# Side-chain changes in a nanobody directed at a bacterial cupin

The target is a bacterial cupin type-2 domain-containing protein.

Target sequence: MIGVVMETIELNALKKYSKEHPVKQLLHDSEHLRMALLCLEAGQEIVSHVAPSTVMMQVLEGEGEFTVGQEKKRGSEGSIFHCEPNVPHGIRALTRLSVLAVVAPRPE

Starting nanobody, numbered sequentially along its chain: QVQLQESGGGLVQAGGSLRLSCAASAALSSRRGVGWYRQAPGKERAAAAAAAGGGGAYAADSVKGRFTISRDNAKNTVYLQMNSLKPEDTAVYYCAAGRGDFFTDNYWGQGTQVTVSS

Backbone model:
């Protein structure tokens, strides 16, 4: 686990994938904000779910299909998806995919 | 571990109403996301209605004004009130609850069949 506060985070050094399931690595966690690195092999999915938080998802590498509400859109490096509280959101990797996820406030 | 158990599904004529219930085996925090997802034959499972607290709720366009999600935290139960049912609402309906951390898989119920006949 990376420490609670980091001066610099080097995402490329932290990317880690599993053939069994998506890998989520916590980067920062406070009452006001949570940051995680999500790494998925092609075909892996984080099934649509809801949270009481605003969610930002930025594609760092690869391509994925992102669900926000009823819409599905393909995203690639540099794409940012924004999701309001209570709106279902999910990710399906089309290639090996890494995503920076930021949520505010912490959902629990 | 949270187990979810749906009930209230069945056969109903178009225009009718059903209320689905989803009992959770443990208390769900008021901020934990809950939802009803449905899978019609030949289609992917998709959210019909969902809520995570804060007073707002999501409903898919096809069910807005007809379906209402609610929860009774004292009973650890999530409800879906379905009114003005249409044959297009025929599907297996699944209750889902977040695991307390997002970007993880939901807890899922077994599903309950809703069939709307004309």
């Amino acid at each position: 686990m990376i420490g609670v506060v980091m001066e610099t985070i080097e995402l490329n050094a932290l990317k880690k994938y599993s053939k069994e399931h998506p890998v989520k690595q916590l980067l920062h966690d406070s009452e006001h904000l949570r940051m995680a690195l999500l790494c998925l092999e092609a075909g892996q999915e984080i099934v649509s779910h809801v949270a009481p938080s605003t969610v930002m998802m930025q594609v760092l590498e690869g391509e994925g299909e992102f669900t926000v509400g009823q819409e599905k859109k393909r995203g690639s490096e540099g794409s940012i998806f924004h999701c309001e509280p209570n709106v279902p959101h999910g990710i399906r990797a089309l290639t090996r995919l890494s995503v920076l996820a930021v949520v505010a406030p912490r959902p629990e | 571990q949270v187990q979810l158990q749906e009930s209230g599904g069945g056969l109903v004529q178009a225009g009718g109403s059903l209320r689905l219930s989803c009992a959770a085996s443990a208390a769900l925090s008021s901020r934990r996301g809950v939802g009803w997802y449905r899978q019609a034959p030949g289609k992917e499972r998709a959210a019909a209605a969902a809520a995570a607290g804060g007073g707002g709720a999501y409903a898919a366009d096809s069910v807005k004004g007809r379906f209402t999600i609610s929860r009774d935290n004292a009973k650890n139960t999530v409800y879906l009130q379905m009114n003005s049912l249409k044959p297009e609402d025929t599907a297996v309906y699944y209750c889902a609850a977040g695991r307390g951390d997002f970007f993880t898989d939901n807890y899922w119920g077994q599903g309950t069949q809703v069939t709307v006949s004309s």

Every structure and binding outcome described here comes from computation rather than experiment.

## CDR1 and the contacts around target Asn86

The first design changes binder Arg31 to Tyr in CDR1, where the arginine hydrogen bonds to the backbone of target Pro107. The predicted outcome is a more stable complex, and this design becomes the template, the best so far and the basis for further changes. Tyr31 has no lasting contact with the target, but binder Phe102 now meets target His49, and binder Asp105 forms a salt bridge with target Lys24. The benefit may therefore be indirect, arising from how CDR3 settles.

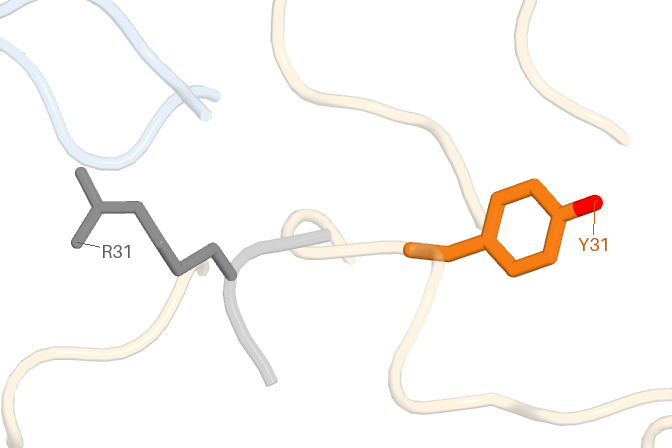
Arg31 to Tyr, with the old binder laid onto the new pose and no target residue near enough to draw; close-ups show old side chains in gray, new ones in orange and target residues in blue. Throughout, dashed lines are the polar contacts of just the one model drawn; the discussion ignores those that don't recur across predictions.

The next design changes Ala52 to Thr in CDR2. The alanine rests against target Val50, Ala51 and Pro52 and makes a backbone hydrogen bond to target Asn86. In this mutant, predicted binding is diminished, and the template keeps alanine. Thr52 retains those contacts and adds packing and a hydrogen bond with Asn86, which also bonds to the backbone of binder Gly55. These gains do not explain the decline, although a branched side chain may fit with some strain.

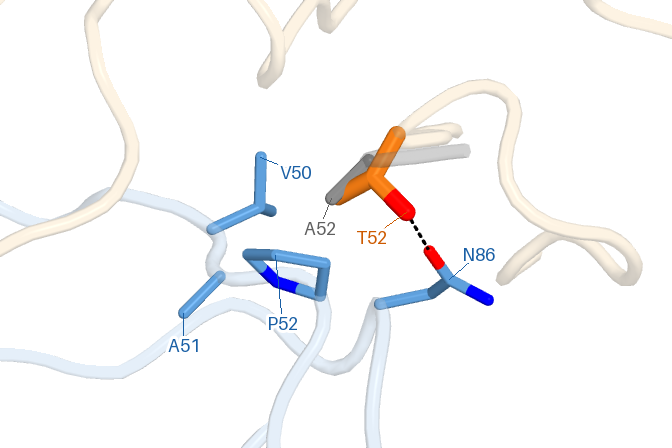
Ala52 to Thr, beside target Val50, Ala51, Pro52 and Asn86.

Ala50 to Gln in CDR2 is then paired with Gly100 to Val in CDR3. In the template, Ala50 lies against target Pro88, while Gly100 only grazes target Val50, Ala51, Pro52 and Pro107. The prediction for this pair is greatly reduced binding, and the design is set aside. No reliable pose emerges. Crowding by added bulk is plausible, but this design alone cannot assign it to either change.

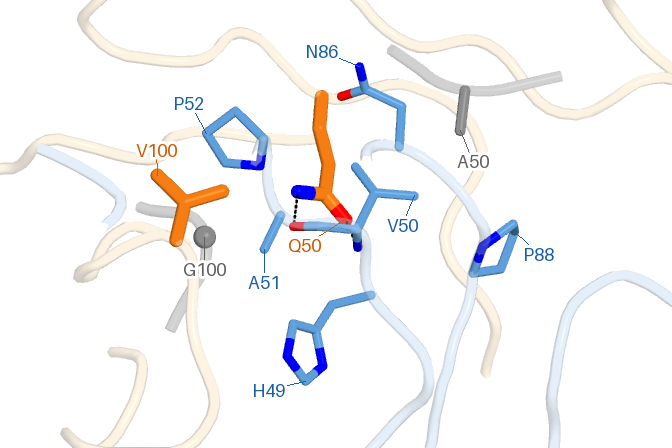
Ala50 to Gln and Gly100 to Val, with target His49, Val50, Ala51, Pro52, Asn86 and Pro88.

Changing binder Ala51 to Gly removes a methyl group from a CDR2 residue in faint contact with target Val50 and Asn86. It appears to have essentially no effect on predicted binding and is not kept. Gly51 still brushes Asn86, which gains contacts with binder Gly54 and Tyr58, while binder Ala52 loses its packing against target Val50 through Pro52. The gains and losses may cancel.

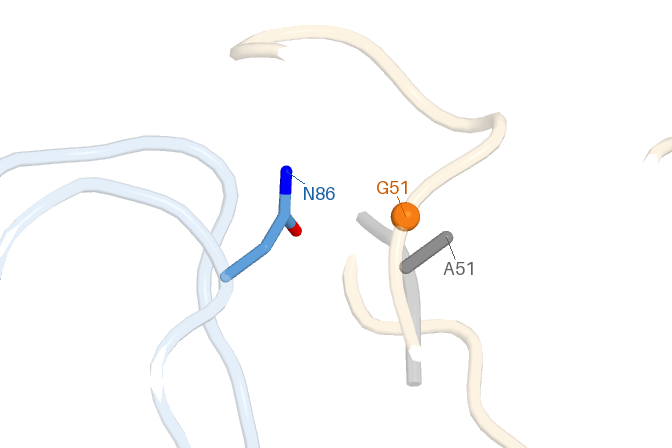
Binder Ala51 to Gly, near target Asn86.

Another design combines Gly33 to Glu in CDR1 with Gly53 to Gln in CDR2. These glycines lightly touch target Val50 and Asn86, respectively. The calculations indicate that the pair strongly disfavors complex formation, so both glycines stay. The binder cannot be placed with confidence. Either position may lack room for a long side chain or need glycine's backbone freedom, and their effects cannot be separated.

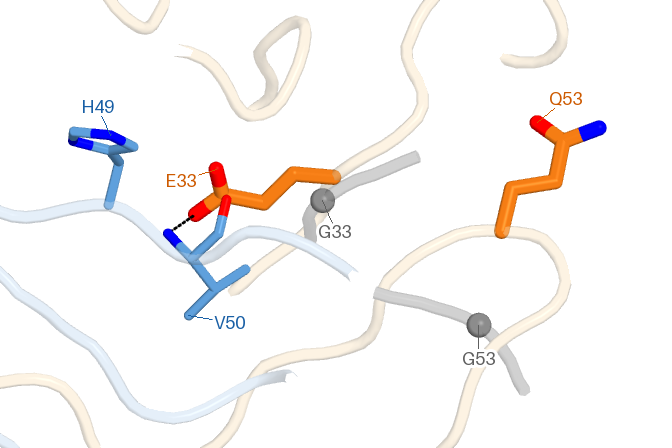
Gly33 to Glu and Gly53 to Gln, with target His49 and Val50.

## CDR3 and its neighboring loops

Asp105 to Glu lengthens the CDR3 side chain that forms the salt bridge with target Lys24. Given this change, the binder is expected to bind about as well as before, and the template retains aspartate. Glu105 keeps the negative charge but scarcely reaches the lysine, which suggests that a close salt bridge here contributes little.

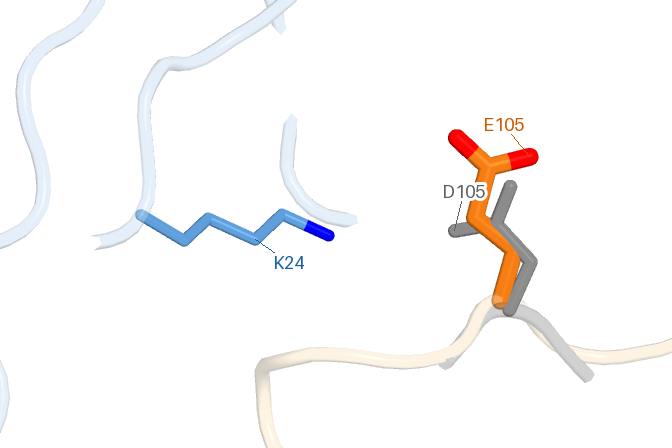
Asp105 to Glu, near target Lys24.

Gly100 to Val is next made alone, at the binder position that skims target Val50, Ala51, Pro52 and Pro107. The computed outcome is a stabilized complex, and Val100 joins Tyr31 in the template. Valine packs against all of these residues, probably filling a nonpolar space that glycine leaves open. Elsewhere, binder Tyr58 gains contact with target Asn86, and binder Asp61 loses its packing with target Gln70. The result points to Gln50 as the likely liability in the earlier pair.

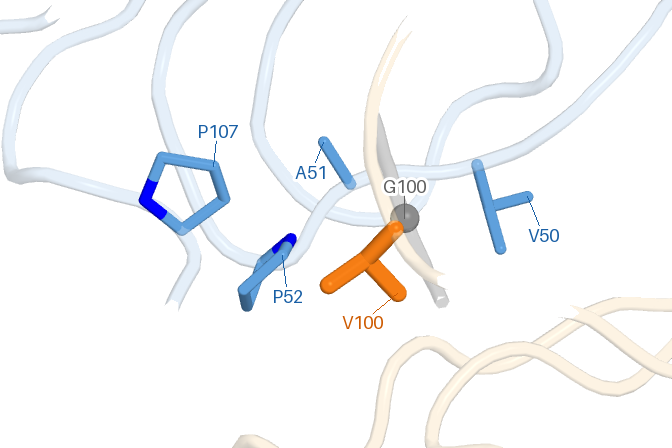
Gly100 to Val, among target Val50, Ala51, Pro52 and Pro107.

The following design joins Gly33 to Ile with Phe102 to Val. Binder Gly33 sits just within reach of target Val50. Binder Phe102 makes a backbone hydrogen bond to target Lys24 and occupies a largely hydrophobic target pocket lined by Leu38, Ile46, His49, Val55, Met57, His89, Ala101 and Val103. The mutant's predicted binding is sharply diminished, and neither change is kept. There is no dependable pose to inspect. Valine may underfill the pocket, isoleucine may crowd CDR1, or both may occur.

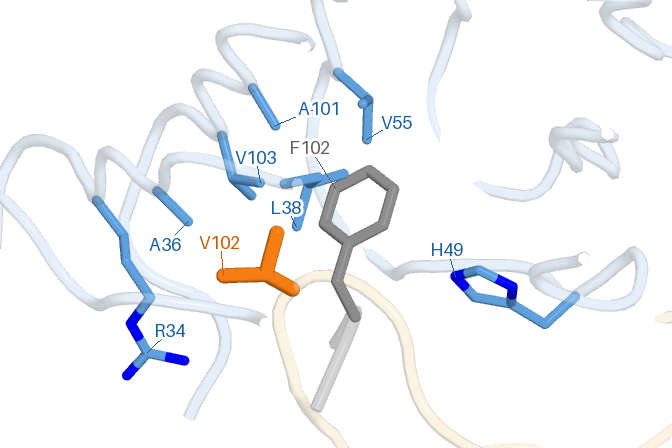
Phe102 to Val, with target Arg34, Ala36, Leu38, His49, Val55, Ala101 and Val103.

Ala52 to Tyr is tested together with Asp101 to Leu. Binder Ala52 sits against target Val50 through Pro52 and bonds to Asn86, whereas binder Asp101 has only glancing contact with target Arg34, His49 and Val50. The predicted verdict is much weaker binding, leaving the template as it is. The complex has no trustworthy geometry. A tight space at position 52 would fit both this result and the threonine one, though removing the charge at 101 may also matter.

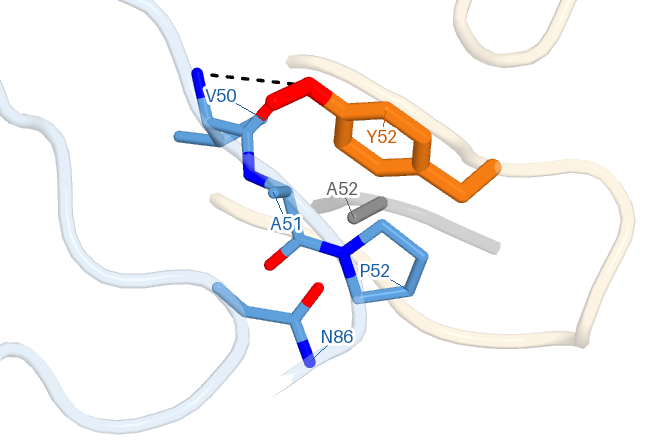
Ala52 to Tyr, beside target Val50, Ala51, Pro52 and Asn86.

Tyr31 to Leu then accompanies Phe102 to Tyr. Binder Tyr31 has no persistent target partner, while Phe102 occupies the hydrophobic pocket. The pair appears to improve predicted binding, and both changes enter the template alongside Val100. Leu31 likewise makes no stable contact. Tyr102 packs against target His49, Val55, His89, Ala101 and Val103 and hydrogen bonds to His89, giving up the contacts with Lys24, Leu38, Ile46 and Met57. Binder Asp101 gains a backbone hydrogen bond to target Arg34, and Val100 loses its packing with target Val50. An aromatic ring whose hydroxyl finds a partner in the pocket is a plausible source of the gain, but neither change is tested alone.

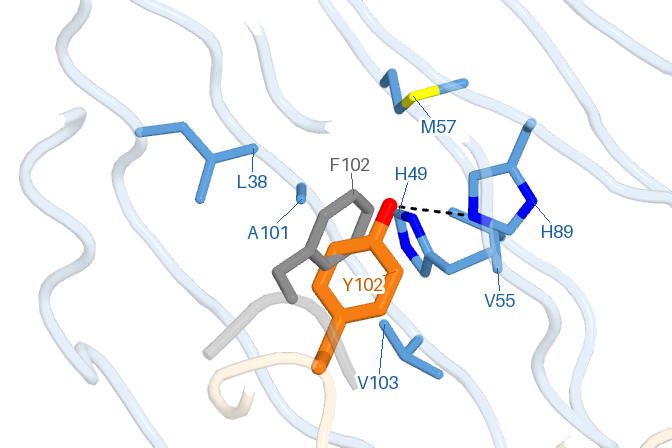
Phe102 to Tyr, with target Leu38, His49, Val55, Met57, His89, Ala101 and Val103.

## The surface facing target Val50, Asn86 and Pro88

Gly33 to Leu alters only the CDR1 glycine that grazes target Val50. The calculations indicate that this strongly disfavors complex formation, and glycine is retained. Leu33 makes just marginal contact with target Val50 and Pro52. Meanwhile binder Tyr37 loses a hydrogen bond to target Ser48, binder Ala47 loses its backbone bond to target Gln70, and binder Ala50 no longer packs against target Pro88. Bulk here seems to displace the neighboring binder surface, consistent with the designs carrying Glu33 and Ile33.

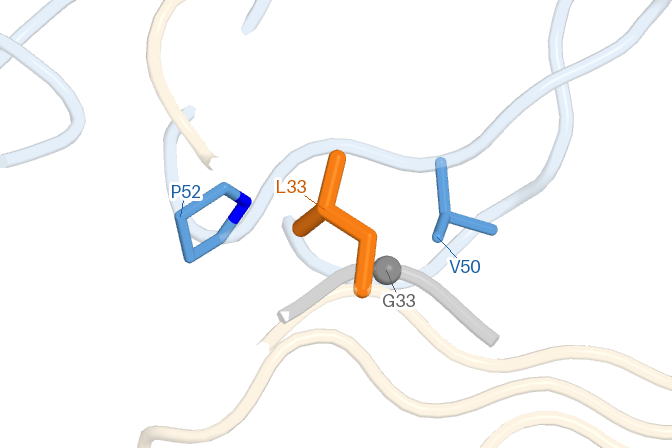
Gly33 to Leu, near target Val50 and Pro52.

In CDR2, Gly56 to Thr replaces a residue whose backbone hydrogen bonds to target Asn86. With this change, the binder is expected to bind far worse, so the template stands. Thr56 has no consistent target contact, the Ala47 and Ala50 contacts just described are again lost, and binder Val100 loses a backbone bond to target Glu108. New contacts, including a salt bridge from binder Asp101 to target Arg34, do not compensate. Glycine probably permits a loop shape that threonine resists.

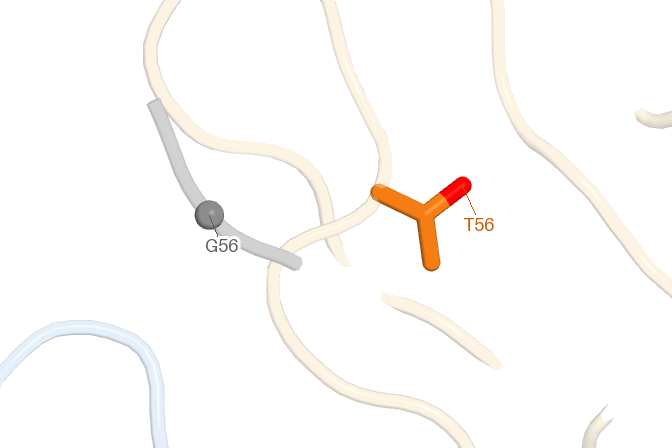
Gly56 to Thr, with the old binder laid onto the new pose and no target residue close enough to draw.

Ala50 to Ile enlarges the binder side chain lying against target Pro88. The modelled outcome is a severely destabilized complex, and alanine stays. No convincing pose is found. Since both polar glutamine and nonpolar isoleucine accompany large declines here, size is a likelier cause than polarity.

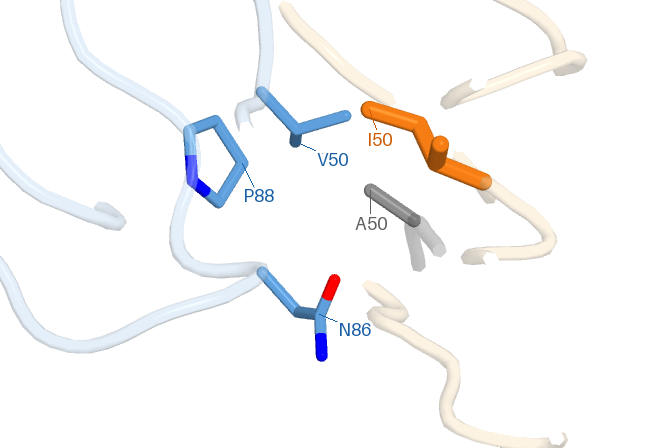
Ala50 to Ile, with target Val50, Asn86 and Pro88.

Ala57 to Pro constrains the CDR2 backbone at a residue that only brushes target Asn86. In this mutant, predicted binding is preserved at about the same level, and the change is not adopted. Pro57 has no steady partner. Binder Gly53 gains a backbone bond to target Asn86 and binder Asp61 engages target Gln70, perhaps offsetting the loss of the Ala47 bond to Gln70 and of Ala50 packing against Pro88.

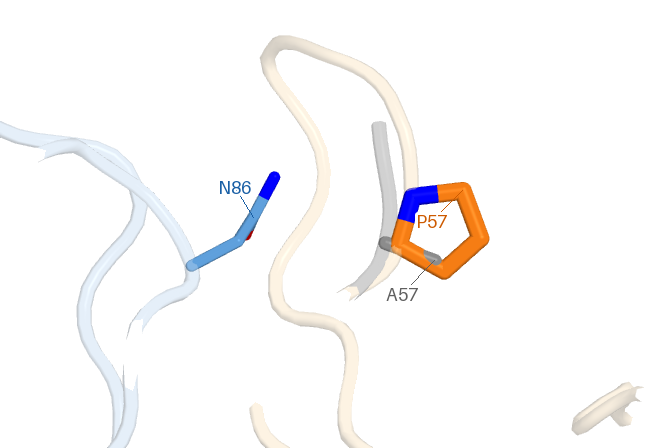
Ala57 to Pro, near target Asn86.

## CDR2 and the contacts at the target's C-terminus

Tyr58 to Leu is combined with Val100 to Pro. Binder Tyr58 spans target Gly69, Asn86, Val87 and Pro88. Binder Val100 contacts target Ala51, Pro52, Pro107 and Glu108, with a backbone hydrogen bond to Glu108. The prediction is a large reduction in binding, and both changes are discarded. The binder's placement is too uncertain to read contacts from. Leucine lacks the broad face of a ring and proline lacks a backbone amide hydrogen, so either could be responsible.

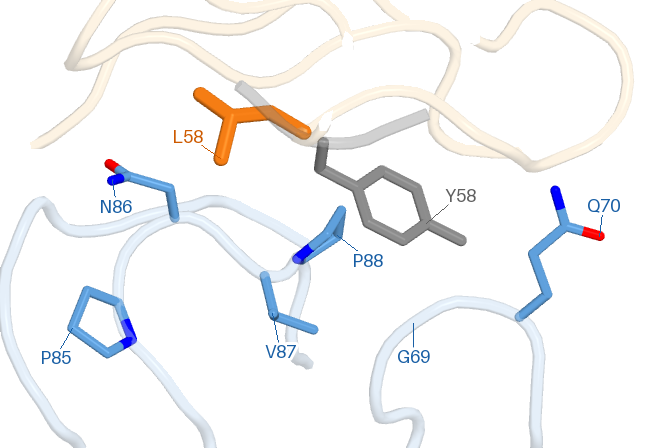
Tyr58 to Leu, with target Gly69, Gln70, Pro85, Asn86, Val87 and Pro88.

Within CDR3, Arg99 to Asp comes with Asp101 to Tyr. Arg99 forms a salt bridge with target Glu108, while Asp101 makes backbone hydrogen bonds to target Arg34 and Glu108, close to the latter's like charge. The pair appears to impair predicted binding greatly and is not kept. Asp99 has no lasting contact, and Tyr101 merely rests against Arg34. Binder Arg32, Ala47 and Val100 also lose hydrogen bonds to target Pro107, Gln70 and Glu108, respectively. Reversing the charge at 99 may outweigh any relief of repulsion at 101, although the changes are not isolated.

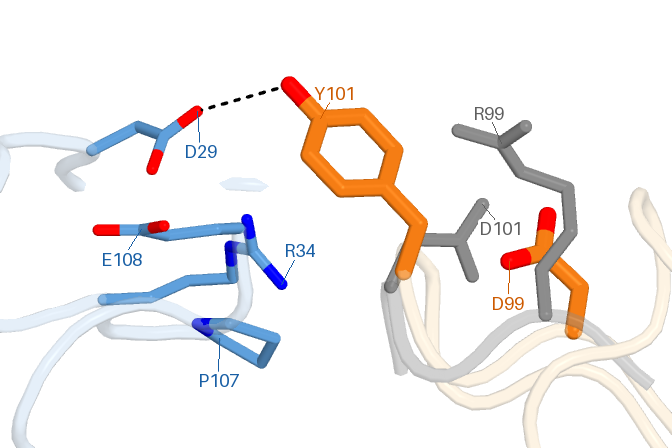
Arg99 to Asp and Asp101 to Tyr, with target Asp29, Arg34, Pro107 and Glu108.

Binder Ala51 to Leu enlarges a CDR2 residue in slight contact with target Val50 and Asn86. The calculations indicate that it strongly disfavors complex formation, and alanine remains. No reliable pose is available to explain this. Since glycine is tolerated, the position may have a size limit, with leucine distorting the loop.

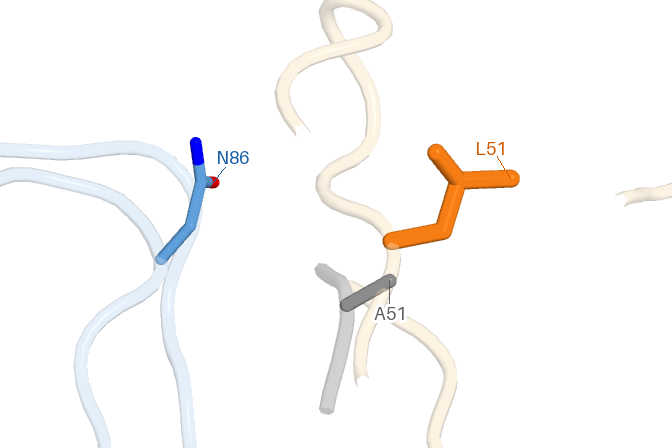
Binder Ala51 to Leu, near target Asn86.

## The interface as a whole

The best design carries Arg31 to Leu, Gly100 to Val and Phe102 to Tyr. It is predicted to bind far better than the starting nanobody, and its interface is modelled with confidence.

Final sequence: QVQLQESGGGLVQAGGSLRLSCAASAALSSLRGVGWYRQAPGKERAAAAAAAGGGGAYAADSVKGRFTISRDNAKNTVYLQMNSLKPEDTAVYYCAAGRVDYFTDNYWGQGTQVTVSS

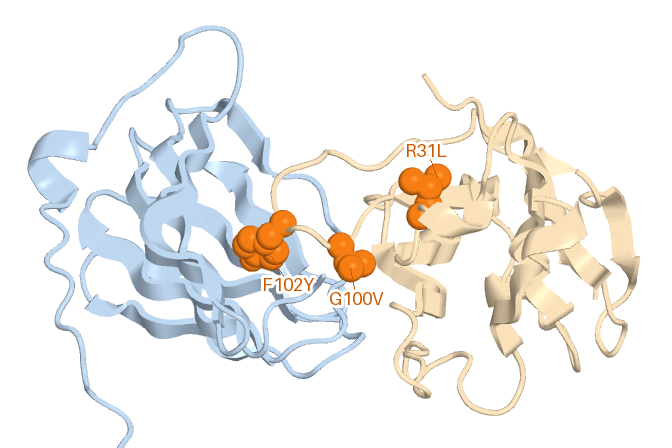
The whole final complex, with the target in pale blue, the binder in pale orange and the side chains that differ from the start as orange spheres.

The predictions favor a binder whose CDR3 places an aromatic residue at 102 in the target's hydrophobic pocket, with tyrosine able to bond to target His89, and a compact nonpolar valine at 100 against target Ala51, Pro52 and Pro107. The best design also pairs a positive Arg99 with target Glu108 and lays Phe103 against target Lys24, Gln25, Leu26 and Ala36. Outside CDR3, binder Tyr58 covers target Asn86 through Pro88, while framework Tyr37 and Glu44, never varied here, meet target Ser48 and Lys72.

Around these contacts, the predictions favor small binder residues: glycine at 33 and 56, and alanine at 50, 51 and 52, with glycine also tolerated at 51. Position 31 does better with the uncharged residues tried, and positions 57 and 105 accept proline and glutamate without benefit. The changes to avoid are added bulk at the small positions and, on the less direct evidence of paired changes, a long side chain at 53, loss of the rings at 58 or 102, proline at 100 and a negative charge at 99.